Engineer: The target is Cupin 2 conserved barrel domain-containing protein, from Alphaproteobacteria: MAKCQIFSFDSDLREVVEDGLYMQAVVGEALSVGVVNFRAARGADIPPKSHAHGEEVTLQLRGGCTVNLGEDVDAPEGAVELEEGVVMVMPADRYHSGVNRFDDEGMCLRLNVVTPPREEYGKSGETKVYYPTGDKA

The starting minibinder is: MKMTKEEVERFIQKNIDTVNTSGFTENQRIKIAIALIFAINYFYREGVISEEDGEELTRKVLELI

A model of the two together, with the target as the first chain:
Amino acid sequence: MAKCQIFSFDSDLREVVEDGLYMQAVVGEALSVGVVNFRAARGADIPPKSHAHGEEVTLQLRGGCTVNLGEDVDAPEGAVELEEGVVMVMPADRYHSGVNRFDDEGMCLRLNVVTPPREEYGKSGETKVYYPTGDKA
Amino acid sequence: MKMTKEEVERFIQKNIDTVNTSGFTENQRIKIAIALIFAINYFYREGVISEEDGEELTRKVLELI
């Protein structure tokens, strides 16, 4: 690792969608860690997007999420419910999308650990963030 | 955050127990442990658990790997 990376959930999350999505990622050589906080103000307006990547471990810290399985967000092949404190293991290359639920303070906070690192987050040693809304054009 | 100290300790222990009774691979166990340690740190920084509690929970989580 060329440099030690430091971030904090409550001070280093970048606003990606105004009033709706705050996130940060740490990209190592072997894995990436992403932290996402959907906020009730505009977070409910962010459409779910089905995606696939390497094997993911996800932990729901605040609020909840219905994780729909399958490429078509309108015709899920199954679902997993994430409540606060629940860990999910998502196999590599399984398409999934999330429908967020917010706690009493308007928070939906989740972290993920993915191997190999999520390419969307950038290269090792970078702290890039993105939301997969079609920016991949 | 509404989660109490007791709820944090319970969910950490529940996940430890699940990993110990499930057929997770070593790589999955490592990722789960990382996620749990991040959560412990989050609750310590939020003032939900003490530094001592966080250290004890972290010790338990590290036994998974």
């Amino acid at each position: 690792m060329a440099k030690c990376q430091i971030f904090s959930f409550d001070s280093d999350l970048r606003e990606v969608v105004e009033d709706g999505l705050y996130m940060q990622a740490v990209v190592g050589e072997a894995l990436s860690v992403g932290v996402v906080n959907f906020r009730a103000a505009r977070g409910a307006d962010i459409p779910p997007k089905s995606h696939a990547h390497g094997e993911e471990v996800t932990l729901q810290l605040r609020g909840g999420c219905t994780v729909n399985l399958g490429e078509d967000v309108d015709a899920p092949e199954g679902a997993v419910e994430l409540e606060e404190g629940v860990v999910m293991v998502m196999p590599a290359d399984r398409y999934h999308s999330g429908v967020n639920r917010f706690d009493d303070e308007g928070m939906c906070l989740r972290l993920n650990v993915v191997t190999p690192p999520r390419e969307e987050y950038g290269k090792s040693g970078e702290t890039k963030v993105y939301y997969p809304t079609g920016d991949k054009a | 955050m509404k989660m109490t100290k007791e709820e944090v300790e319970r969910f950490i222990q529940k996940n430890i127990d699940t990993v110990n009774t499930s057929g997770f691979t070593e790589n999955q166990r490592i990722k789960i442990a990382i996620a749990l340690i991040f959560a412990i740190n989050y609750f310590y920084r939020e003032g939900v658990i003490s530094e001592e509690d966080g250290e004890e929970l972290t010790r338990k989580v590290l036994e998974l790997i």

Analyst: Every structure and binding effect here is a computed estimate, with nothing measured.

Engineer: Will the binder mutations Lys31Met, Phe43Ile and Arg45Phe let it engage the target more strongly?

Analyst: No, less strongly, by prediction, and its placement becomes uncertain. On the binder's second helix, Lys31 forms a salt bridge with target Glu55, which methionine cannot. Phe43 also rests on target Leu61, while Arg45 only grazes the target, so the blame can't be assigned. The starting design remains the reference, our best so far.

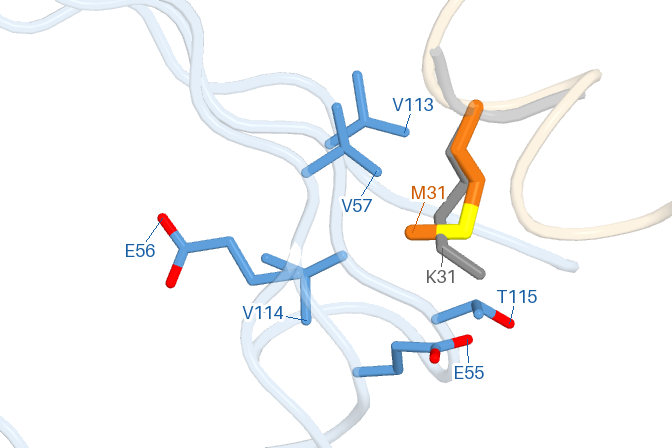
Lys31Met near target Glu55, Val57 and Thr115, with the old side chain gray, the new orange and target residues blue. In every panel, a dashed line is a polar contact in that particular model; the discussion ignores those that don't recur across predictions.

Engineer: With Ile34Glu, would you call the result a stronger or weaker binder?

Analyst: Much weaker, as modelled, with no reliable pose. Binder Ile34, on the second helix, packs against target Val113. A charge is probably costly on that nonpolar surface.

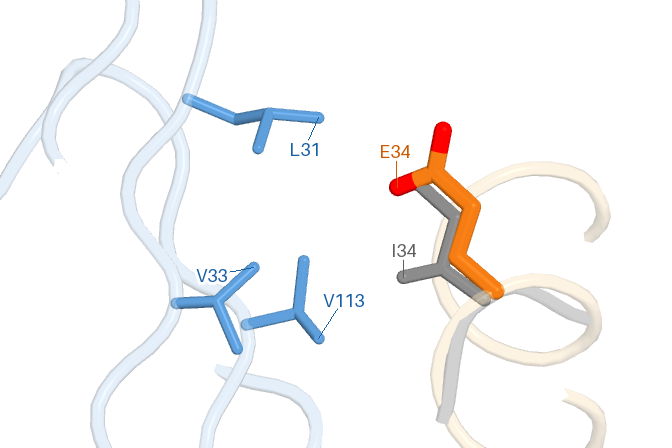
Ile34Glu, overlaid on the reference pose, near target Leu31, Val33 and Val113.

Engineer: Is the Glu7Lys, Phe24Tyr, Gly54Ala candidate a stronger binder?

Analyst: Yes, it is predicted to be stronger, and becomes the reference. The binder's loop residue 24 lies against target Val89 with either ring, while positions 7 and 54 make no lasting contact. Alanine may steady the third helix, but the contacts don't explain the gain.

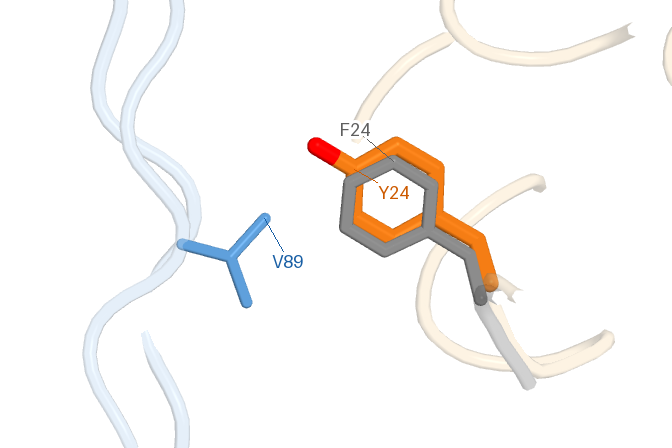
Phe24Tyr beside target Val89.

Engineer: After Ala35Val, does it bind more or less avidly?

Analyst: Apparently neither; predicted binding looks unchanged. Binder Ala35, in the second helix, touches target Leu59. Valine also reaches target Val57 and Leu111, while binder Lys31 loses target Val114. There seems to be room but no net benefit, so alanine stays.

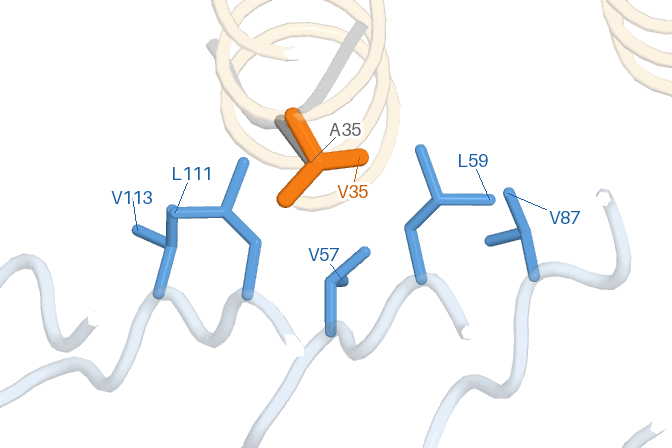
Ala35Val among target Val57, Leu59 and Leu111.

Engineer: Will Lys2Gly, Lys31Ile and Leu36Phe strengthen engagement?

Analyst: No, predicted binding is far weaker, and the docking is unreliable. Binder Lys2 and Leu36 only brush the target. Losing Lys31's salt bridge to target Glu55 and hydrogen bond to target Thr115 is the likeliest cause, though it isn't isolated.

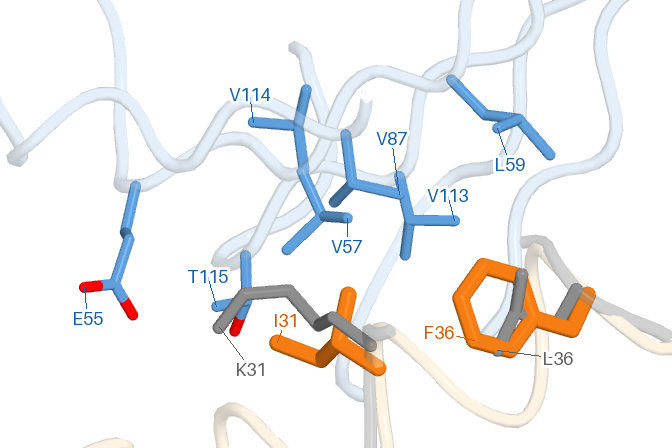
Lys31Ile and Leu36Phe near target Glu55, Val57, Leu59 and Thr115.

Engineer: Would Phe11Ser make a stronger or weaker binder?

Analyst: A much weaker one is predicted, without a trustworthy pose. Phe11, on the binder's first helix, covers target Leu59 and Gly85. Small, polar serine probably leaves that patch unfilled.

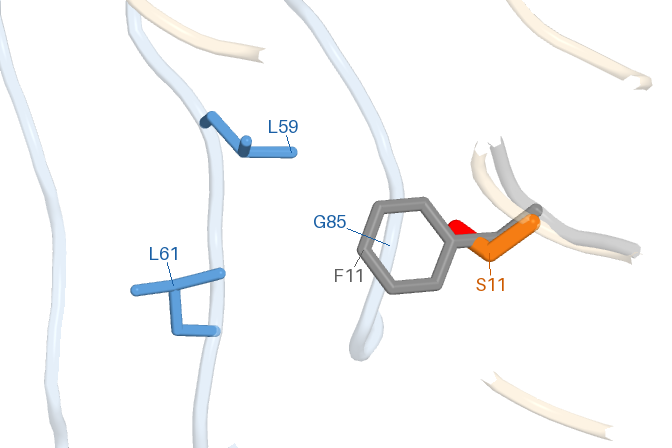
Phe11Ser, overlaid on the reference pose, near target Leu59, Leu61 and Gly85.

Engineer: Is the Phe11Met candidate a stronger binder?

Analyst: Yes, stronger in the prediction, and it is the new reference. Methionine keeps target Gly85 but gives up Leu59. Meanwhile binder Phe38 gains target Val35, and binder Asn41 gains target Phe9. A flexible hydrophobic side chain may fill the space while letting the second helix settle better.

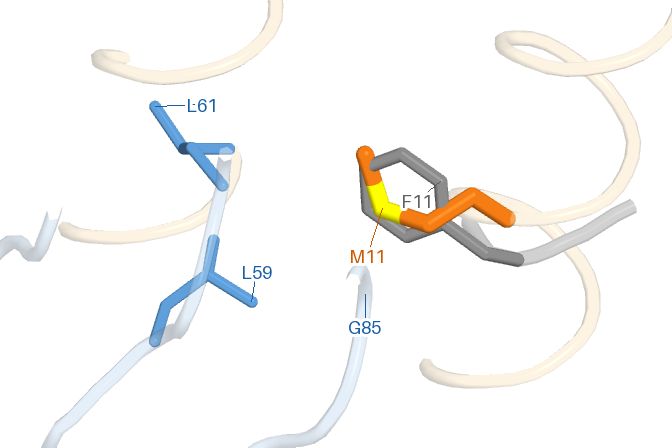
Phe11Met near target Leu59, Leu61 and Gly85.

Engineer: After Ala35Trp, is binding more or less avid?

Analyst: Far less avid, the prediction suggests, and no dependable pose emerges. Binder Ala35 sits against the strand carrying target Leu59. A space that accepts valine is probably too tight for tryptophan's double ring.

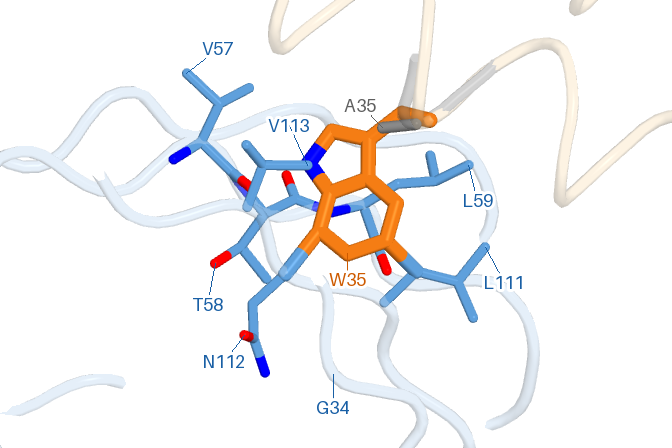
Ala35Trp near target Val57, Leu59, Leu111 and Val113.

Engineer: Will Ala39Trp let the binder engage more strongly?

Analyst: No, much less strongly, as computed. One helical turn along, binder Ala39 touches target Leu61, and tryptophan adds target Leu59 and Gly85. Binder Phe38 gains target Leu111, but binder Ile34, Phe38 and Asn41 lose target Leu31, Phe7 and Phe9, respectively. The bulk seems to shift the helix, gaining local contacts at the expense of overall fit.

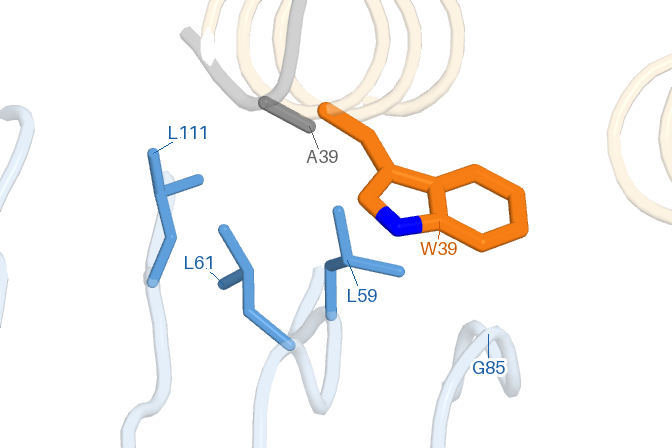
Ala39Trp near target Leu59, Leu61, Gly85 and Leu111.

Engineer: With Asn15Lys, Ile32Val and Arg45His, is the result stronger or weaker?

Analyst: Far weaker by prediction, with the placement in doubt. In the reference, binder Asn15 hydrogen-bonds to the backbone of target Gly85, Ile32 packs against target Val57 and Val87, and Arg45 now forms a salt bridge with target Asp10. Disturbing any of these could matter.

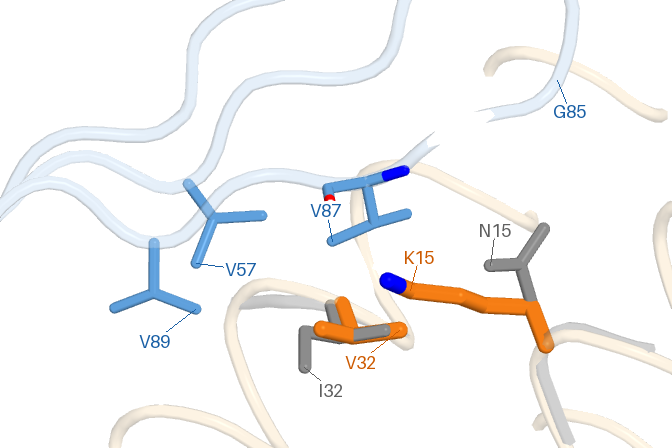
Ile32Val and Asn15Lys, overlaid on the reference pose, near target Val57, Gly85 and Val87.

Engineer: Is the Ile34Trp, Arg45Tyr candidate a stronger binder?

Analyst: No, it is predicted to be much weaker, and finds no convincing pose. Tryptophan may be too large where binder Ile34 meets target Leu31 and Val113, and tyrosine lacks the charge to pair with target Asp10. The two effects can't be separated.

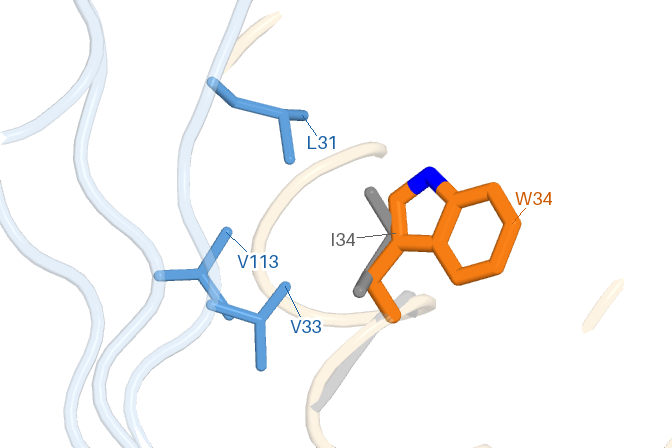
Ile34Trp, overlaid on the reference pose, near target Leu31, Val33 and Val113.

Engineer: After Tyr24Phe and Lys31Glu, does it bind more or less avidly?

Analyst: Much less avidly, it seems from the prediction. Binder residue 24 still touches target Val89. Glu31 keeps the hydrogen bond to target Thr115 and much of the packing, but puts a negative charge beside target Glu55. Repulsion replacing a salt bridge is the probable cause, though the other mutation may contribute.

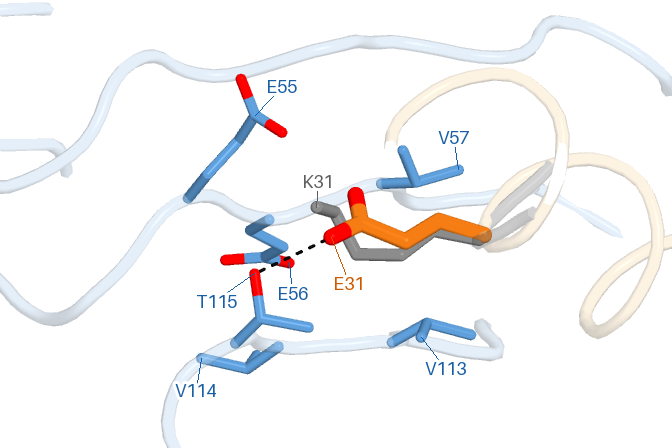
Lys31Glu near target Glu55, Val57, Val113 and Thr115.

Engineer: Will Leu36Met and Tyr42Phe strengthen engagement?

Analyst: No, modelled binding drops sharply. Binder residue 36 skims target Leu59 either way. Tyr42, late in the second helix, packs against target Phe9, Leu61, Arg62 and Leu109 and hydrogen-bonds to Arg62. Phenylalanine keeps only Leu109, and other contacts rearrange. The hydroxyl may hold the ring in position, though this pair can't establish that.

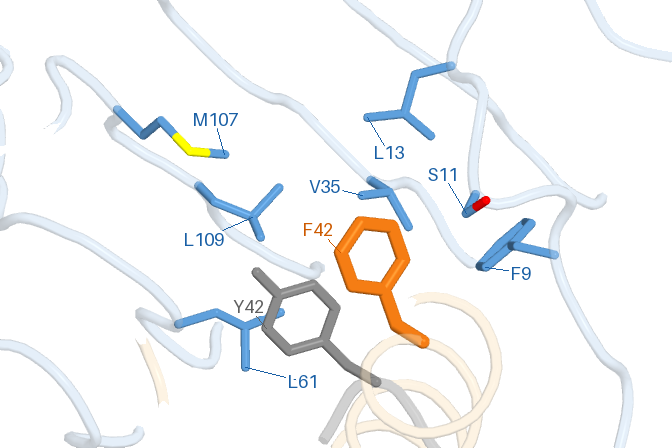
Tyr42Phe near target Phe9, Leu61 and Leu109.

Engineer: Would Ala39Ser, Asn41Asp and Arg45Phe give a stronger or weaker binder?

Analyst: Weaker, as predicted. Binder Ser39 still touches target Leu61, but Asp41 largely loses target Phe9, and Phe45 gives up the salt bridge to target Asp10. Removing a positive charge and adding a negative one probably suits this acidic edge poorly.

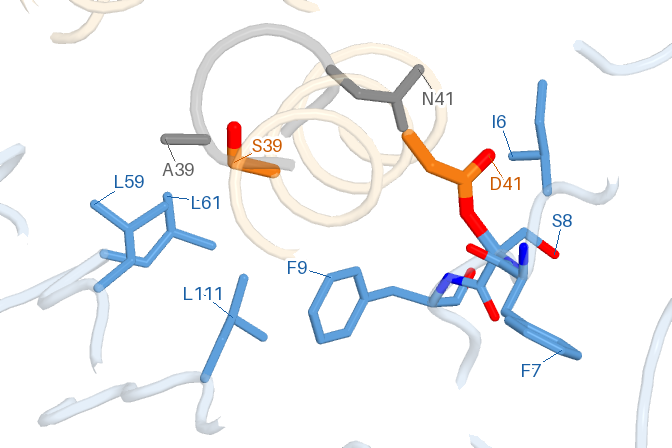
Ala39Ser and Asn41Asp near target Phe9, Leu59 and Leu61.

Engineer: Is the Gln28Tyr, Ile32Leu, Phe38Leu candidate a stronger binder?

Analyst: No, it is expected to be far weaker, and its pose is uncertain. Binder Gln28 hydrogen-bonds to target Glu55, Ile32 fits against target Val57 and Val87, and Phe38 spans target Phe7, Phe9, Val33 and Val35. Leucine may cover less than that ring, but all three mutations are suspects.

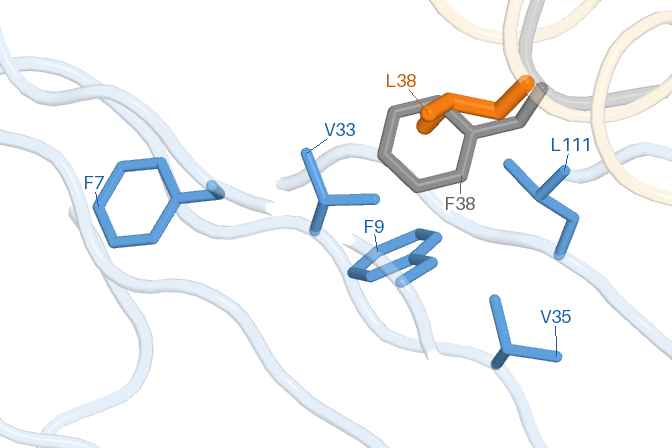
Phe38Leu near target Phe7, Phe9, Val33 and Val35.

Engineer: After Met3Gly and Ile65Val, is binding more or less avid?

Analyst: More avid, the prediction suggests, so this becomes the reference. Neither terminal position contacts the target steadily, before or after. However, binder Met1 gains a backbone hydrogen bond to target Glu84. Glycine's flexibility might permit that, but neither mutation can be credited alone.

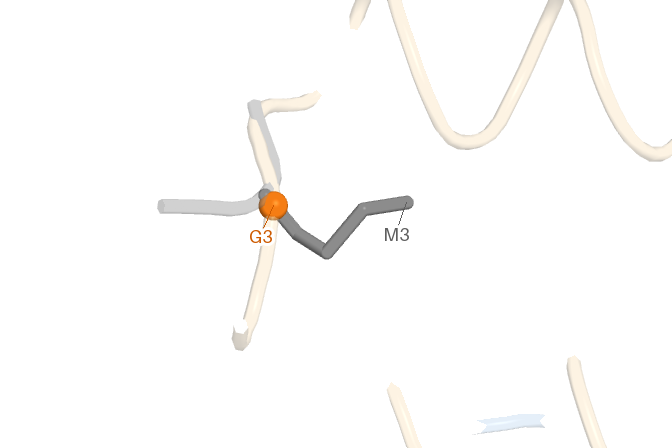
Met3Gly, with no target residue near enough to draw.

Engineer: Will Ile32Asn let the binder engage more strongly?

Analyst: No, far less strongly by prediction, with no settled pose. Binder Ile32 lies against target Val57 and Val87, which offer no side-chain partners for a polar amide. This position appears to need hydrophobic packing.

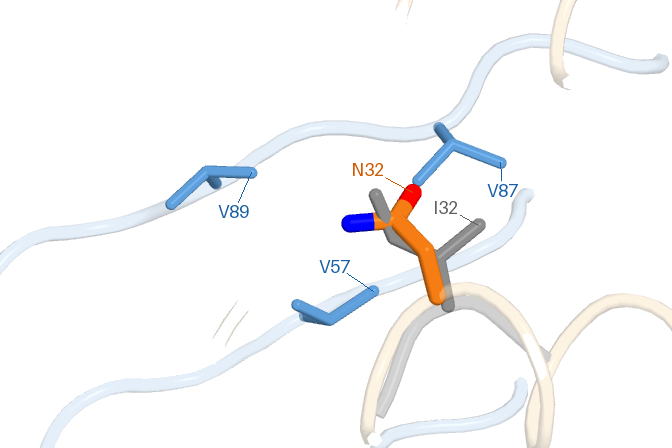
Ile32Asn near target Val57, Val87 and Val89.

Engineer: With Lys2Glu and Ala35Pro, is the result stronger or weaker?

Analyst: Much weaker, as modelled, and it can't be placed reliably. Binder Lys2 only grazes target Arg62 and Glu105. Proline probably distorts the second helix where Ala35 meets target Leu59, though the charge reversal may also count.

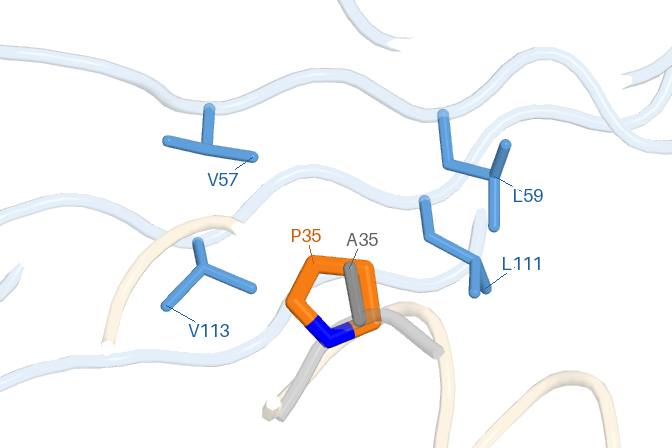
Ala35Pro, overlaid on the reference pose, near target Val57, Leu59 and Leu111.

Engineer: Is the Lys2His, Tyr42Trp candidate a stronger binder?

Analyst: No, it is predicted to be much weaker. Binder residue 2 stays peripheral. Trp42 keeps target Leu109 and reaches Leu13 and Val35, but loses Phe9, Leu61 and Arg62, hydrogen bond included. Both replacements of binder Tyr42 lose that bond, suggesting it matters, though each comes with another mutation.

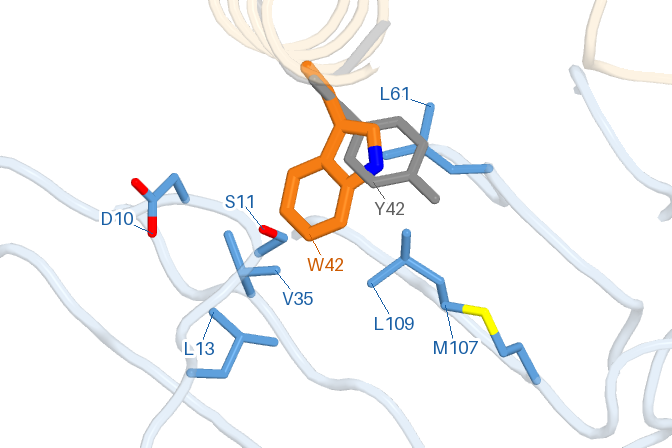
Tyr42Trp near target Leu13, Val35, Leu61 and Leu109.

Engineer: Which design is best overall?

Analyst: The one carrying Met3Gly, Glu7Lys, Phe11Met, Phe24Tyr, Gly54Ala and Ile65Val. It has a confidently modelled interface and is predicted to bind far better than the start: MKGTKEKVERMIQKNIDTVNTSGYTENQRIKIAIALIFAINYFYREGVISEEDAEELTRKVLELV

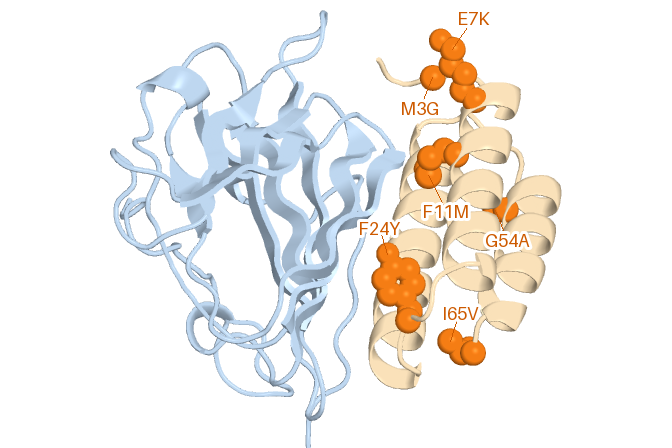
The final complex, with the target pale blue, the binder pale orange and side chains differing from the start as orange spheres.

Engineer: What does this target want from a binder?

Analyst: The predictions favor a helix lying closely against the target's hydrophobic strands. On the binder, that means Ile32 and Ile34 against target valines, Phe38 toward target Phe7 and Phe9, and small residues at 35 and 39, with valine tolerated at 35. From the first helix, methionine is favored over phenylalanine at 11.

They also favor keeping the polar contacts around that core: binder Lys31 and Gln28 with target Glu55, Asn15 with target Gly85, Tyr42 with target Arg62, and Arg45 with target Asp10. That evidence is less direct, since those positions change only alongside others.

They disfavor polar replacements at binder positions 11, 32 and 34, tryptophan at 35 or 39, and probably proline within the binding helix or negative charge facing target Glu55.